The binder, a nanobody, covered a mostly helical surface of a nucleotidyltransferase, where acidic side chains lay among hydrophobic patches and short loops. All structures were predicted, and every binding outcome was computed from those models rather than measured.

Target sequence: MPKDDLFYVGHMLDKAQETLSLVHEKTRQDYDRDTVLRLALTHLIQVIGEAARRVSPPFRERYPEIPWDAIAGMRNKIVHDYMDVDEDIVWDSVAHELPLLVEELKRIVPSENS

Starting nanobody: EVQLVESGGGLVQPGGSLTLSCAASGFTFRISDMAWYRQAPGKKRELVAYIDSGGSTDYMDSVKGRFTISRDNAKNSVYLQMNSLRAEDTAVYYCAKLPLINDDPETGYFIYWGQGTLVTVSS

Numbering runs sequentially along each chain and follows no antibody scheme. Residues belong to the binder unless marked as the target's. Each mutation was made on the baseline, the best design up to that point, and compared with it.

## Round 1: position 100

L to P at position 100 worsened predicted affinity. This CDR3 leucine had rested against target I89, D92 and E97, with backbone hydrogen bonds to target K77 and E97. The variant could not be placed reliably, perhaps because proline restricts the backbone and lacks an amide hydrogen.

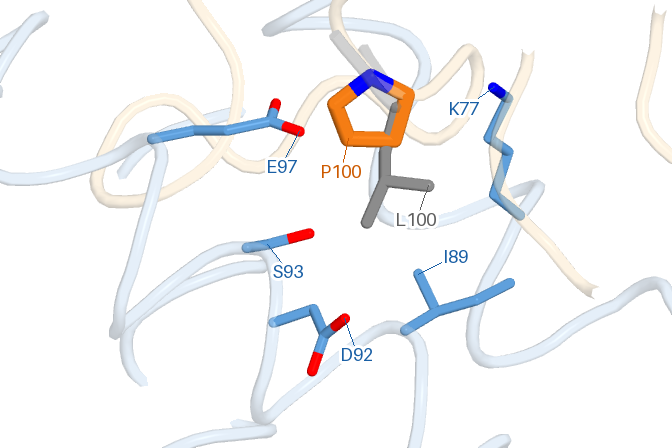
L to P at position 100, overlaid on the baseline pose, with the old side chain gray, the new one orange, and target K77, I89, D92, S93 and E97 blue. Throughout, dashed lines are the polar contacts of just the one model drawn; the text follows the consensus of the predictions, so the two can differ.

## Round 2: position 28

T to V at position 28 appeared to hurt modelled binding. In CDR1, threonine had touched target D88 and hydrogen-bonded to target D92 through both backbone and side chain. Valine is similar in size, so the missing hydroxyl may explain why no dependable pose emerged.

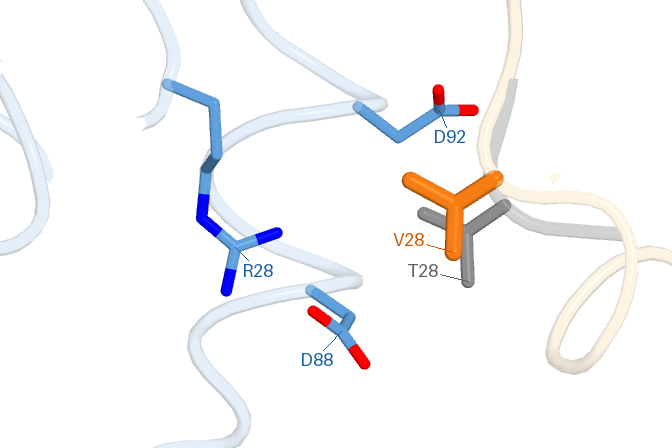
T to V at position 28, with target R28, D88 and D92.

## Round 3: position 101

With I to K at position 101, predicted binding deteriorated. The CDR3 isoleucine had lain against target A70 and M74. A charge probably suited that nonpolar patch poorly, although the variant's placement was uncertain.

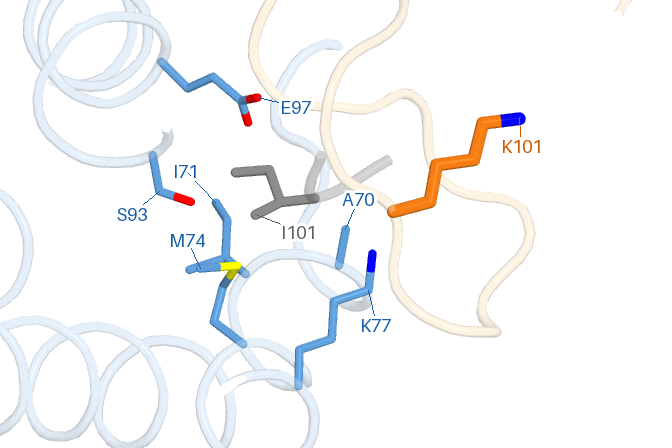
I to K at position 101, overlaid on the baseline pose near target A70, M74 and E97.

## Round 4: position 110

F to L at position 110 left predicted binding essentially as it was, and the baseline stood. The CDR3 ring had contacted target P67, L100 and L101, whereas leucine reached only target L100. The ring's wider coverage therefore seemed dispensable.

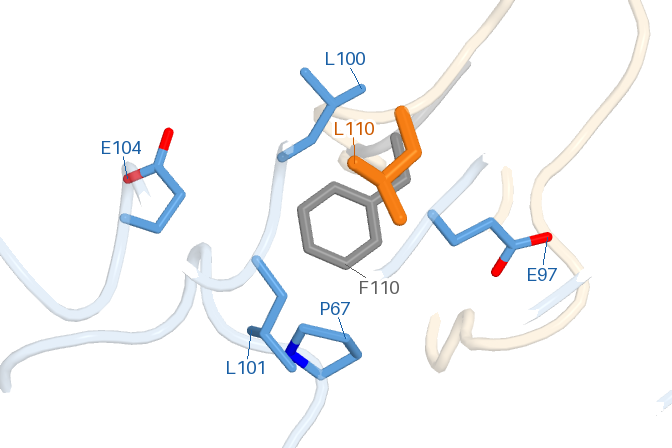
F to L at position 110, with target P67, L100 and L101.

## Round 5: position 100

L to S at position 100 was unfavorable for computed binding. No trustworthy complex emerged, even though serine retains the backbone amide that proline lacks. This suggested that leucine's packing around target I89 mattered in itself.

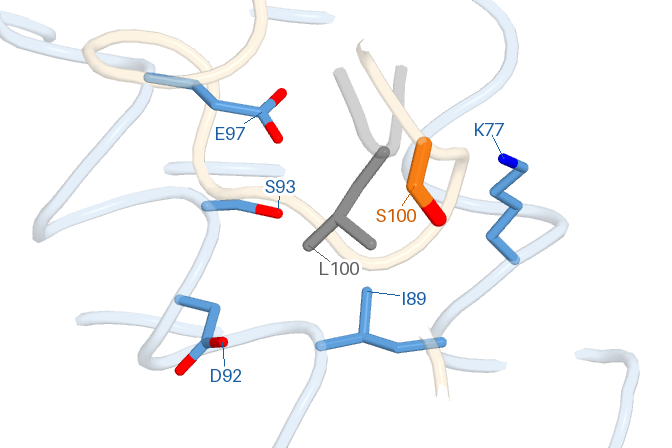
L to S at position 100, overlaid on the baseline pose near target I89, D92 and E97.

## Round 6: position 31

I to H at position 31 moved predicted binding downward. This CDR1 isoleucine had sat against target D88 and I89. A flat, more polar ring may have fitted there less well, and the binding mode was left unresolved.

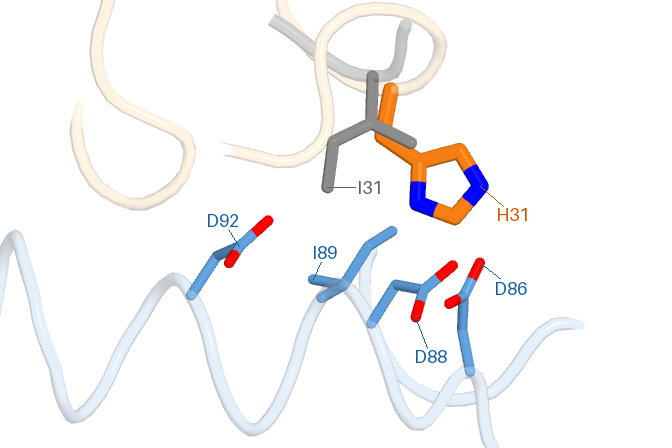
I to H at position 31, with target D86, D88, I89 and D92.

## Round 7: position 103

D to I at position 103 lowered the expected affinity. The CDR3 aspartate had formed a salt bridge with target K77. Isoleucine cannot pair with that charge, a plausible reason why the variant lacked a well-defined pose.

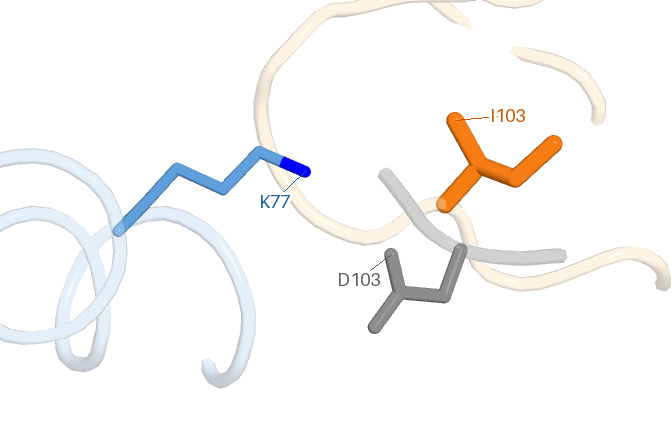
D to I at position 103, with target K77.

## Round 8: position 112

Y to G at position 112 seemed to weaken binding in the prediction. At the end of CDR3, tyrosine had leaned on target H96 and L100 and hydrogen-bonded to the backbone of target H96. Losing the side chain, or loosening the loop, could account for the variant's uncertain placement.

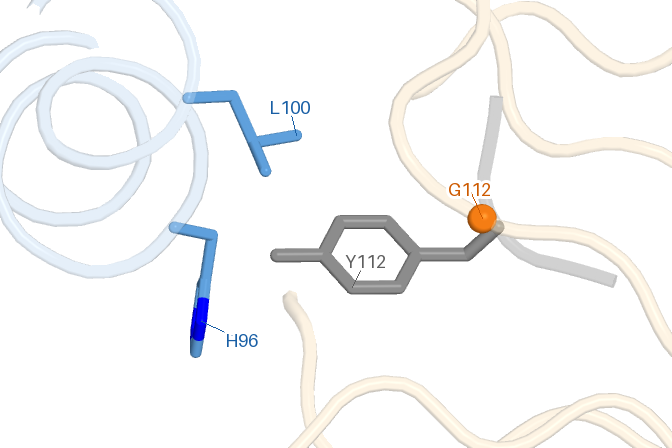
Y to G at position 112, with target H96 and L100.

## Round 9: position 109

After Y to S at position 109, predicted binding held steady, and tyrosine was retained. Its ring, in CDR3, had covered target E65, P67 and E104. Serine instead hydrogen-bonded to the backbone of target E65, possibly offsetting the lost packing.

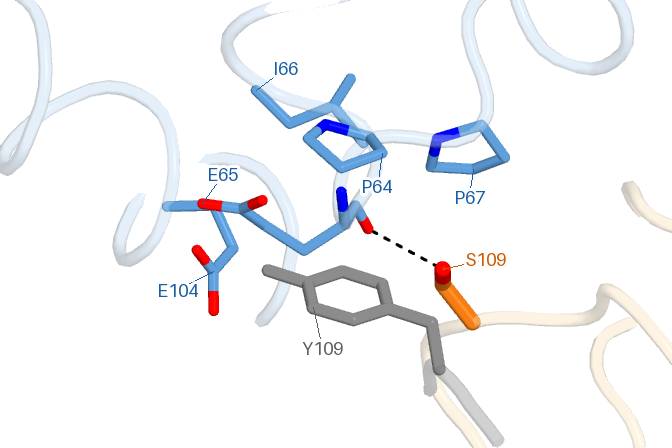
Y to S at position 109, with target E65, P67 and E104.

## Round 10: position 26

G to D at position 26 made little difference to computed binding and was not adopted. Both residues hydrogen-bonded to target H96 through the CDR1 backbone, which probably explained the tolerance. Elsewhere, I101 gained contact with target P67.

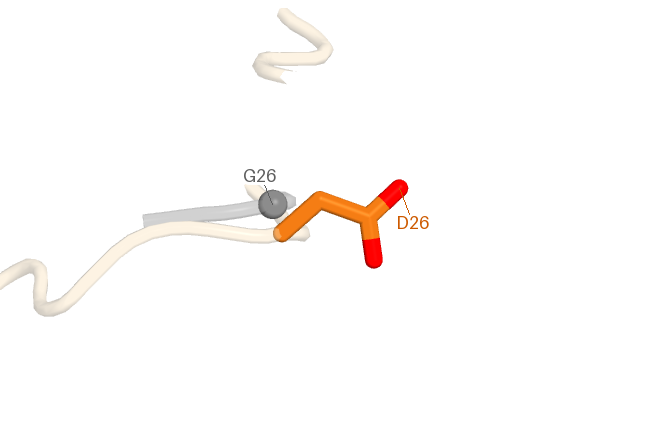
G to D at position 26, with no target residue near enough to draw.

## Round 11: position 101

I to M at position 101 was favorable for predicted binding and entered the baseline. Methionine preserved the contact with target M74 and the backbone hydrogen bond to target E97, while trading packing against target A70 for target S93 and E97. N102 also gained contact with target P67, and Y112 lost its packing against target H96. Since lysine is also long and flexible, the benefit probably came from combining reach with nonpolar character.

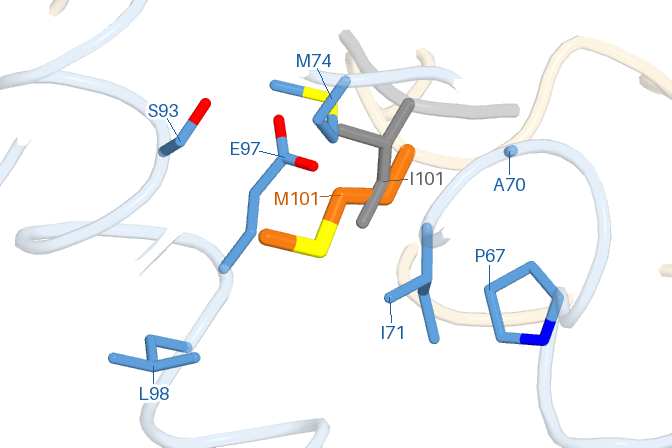
I to M at position 101, with target A70, M74, S93 and E97.

## Round 12: position 32

S to Y at position 32 moved predicted binding upward and was carried forward. The CDR1 serine had made no consistent contact, whereas tyrosine reached target D92, lying against it and forming a hydrogen bond. Its length plausibly brought a donor within range of this acidic residue.

The wider interface also shifted. L100 gained contact with target S93, and D103 met target P67 and hydrogen-bonded to the backbone of target W68. V2 and G26 lost their contacts with target H96, and T28 lost its backbone hydrogen bond to target D92.

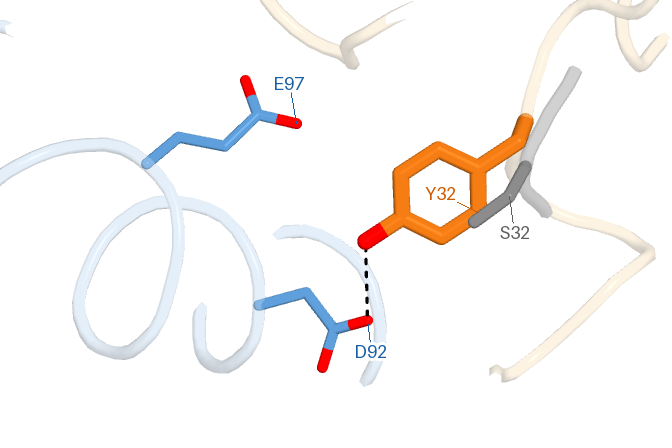
S to Y at position 32, with target D92 and E97.

## Round 13: position 100

L to N at position 100 sharply worsened predicted affinity. Leucine had been nestled among target I89, D92, S93 and E97, and the variant gave no credible pose. Asparagine is roughly similar in shape but polar, which pointed to a need for hydrophobic packing.

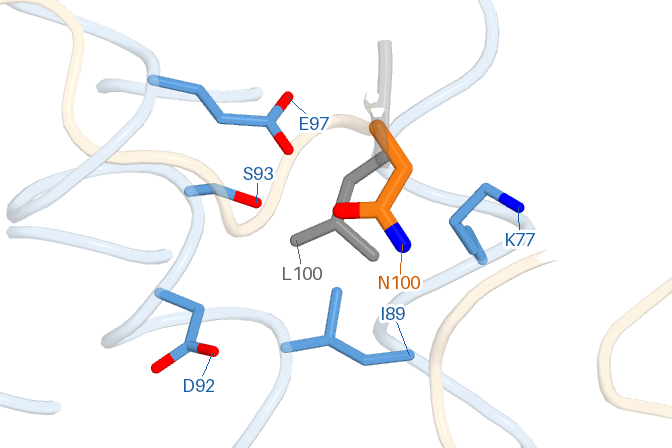
L to N at position 100, overlaid on the baseline pose near target I89, D92, S93 and E97.

## Round 14: position 100

L to F at position 100 appeared to hurt modelled binding severely. The complex could not be modelled with confidence, so hydrophobicity alone seemed insufficient. The space beside target I89 and S93 may have been too tight for a rigid ring.

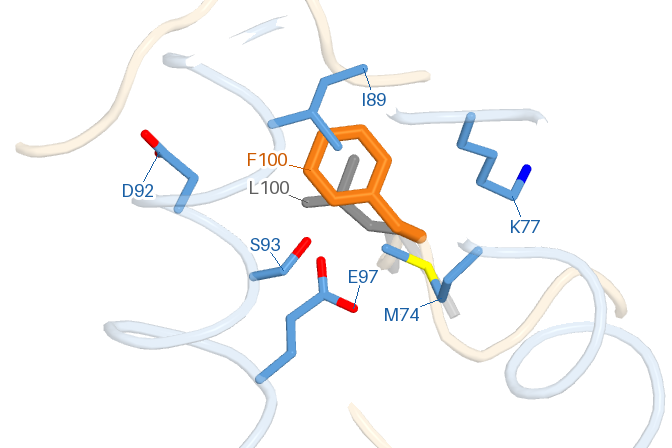
L to F at position 100, with target M74, I89, S93 and E97.

## Round 15: position 31

With I to L at position 31, predicted binding deteriorated greatly. Isoleucine had contacted target D88, I89 and D92, while its isomer yielded no reliable arrangement. Together with the histidine result, this suggested that the site depended on isoleucine's particular branching.

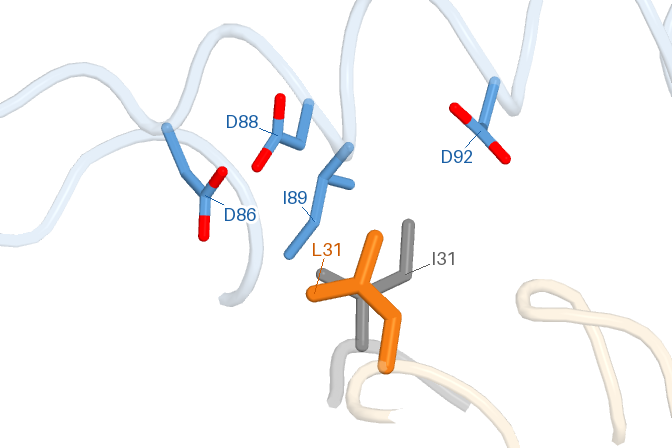
I to L at position 31, with target D88, I89 and D92.

## Round 16: position 102

N to Y at position 102 boosted predicted binding and joined the baseline. The CDR3 asparagine had only grazed target A70, and tyrosine merely brushed target P67 and A70. Nearby, M101 gained packing against target E97 and D103 lost packing against target A70. These small changes did not clearly explain the improvement.

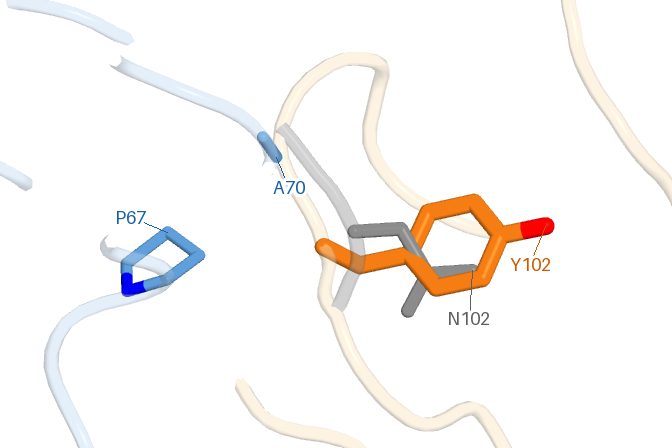
N to Y at position 102, with target P67 and A70.

## Round 17: position 110

F to P at position 110 was neutral for predicted binding and was not kept. Phenylalanine had by then rested on target L100 and E104. Proline made no lasting contact and Y109 lost its packing against target E65, again suggesting that this stretch of CDR3 contributed little.

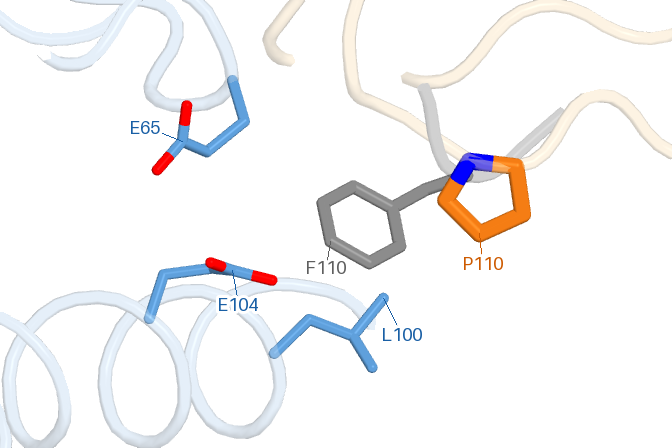
F to P at position 110, with target E65, L100 and E104.

## The final design

The best design combined S to Y at position 32, I to M at position 101 and N to Y at position 102. Its interface was confidently modelled, and its predicted binding was far better than that of the starting nanobody.

Final sequence: EVQLVESGGGLVQPGGSLTLSCAASGFTFRIYDMAWYRQAPGKKRELVAYIDSGGSTDYMDSVKGRFTISRDNAKNSVYLQMNSLRAEDTAVYYCAKLPLMYDDPETGYFIYWGQGTLVTVSS

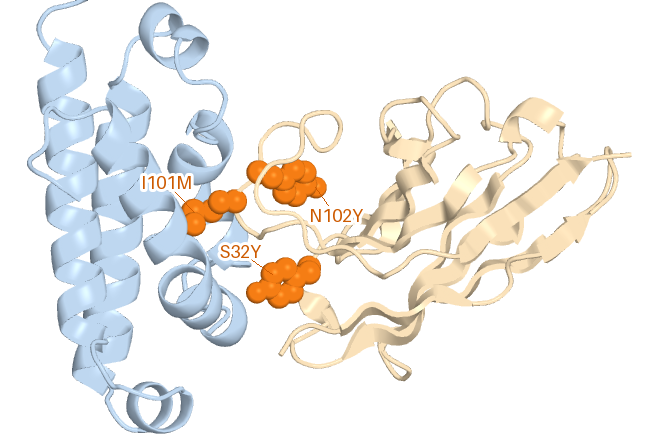
The final complex, with the target pale blue, the binder pale orange and the mutated side chains as orange spheres.

## What the target favored

The predictions favored closely fitting nonpolar side chains at the core: isoleucine at 31 and leucine at 100 against target I89, and methionine at 101 against target M74. Backbone hydrogen bonds from positions 100 and 101 tied CDR3 to target E97.

Around that core, they favored polar partners. Tyrosine at 32 hydrogen-bonded to target D92, and R30, which was never varied, paired with target D86 and D88. Threonine was preferred to valine at 28, and aspartate to isoleucine at 103, although D103 ended up bonded to the backbone of target W68, D69 and A70, close to the like charge of target D69. Tyrosine was favored at 102 for unclear reasons, while 26, 109 and 110 tolerated the mutations tried.

The predictions argued against reshaping the side chains at 31 or 100, even conservatively, placing lysine at 101, or removing the polar groups at 28 and 103. Glycine at 112 was also disfavored in the starting design, although Y112 was not among the final contacts.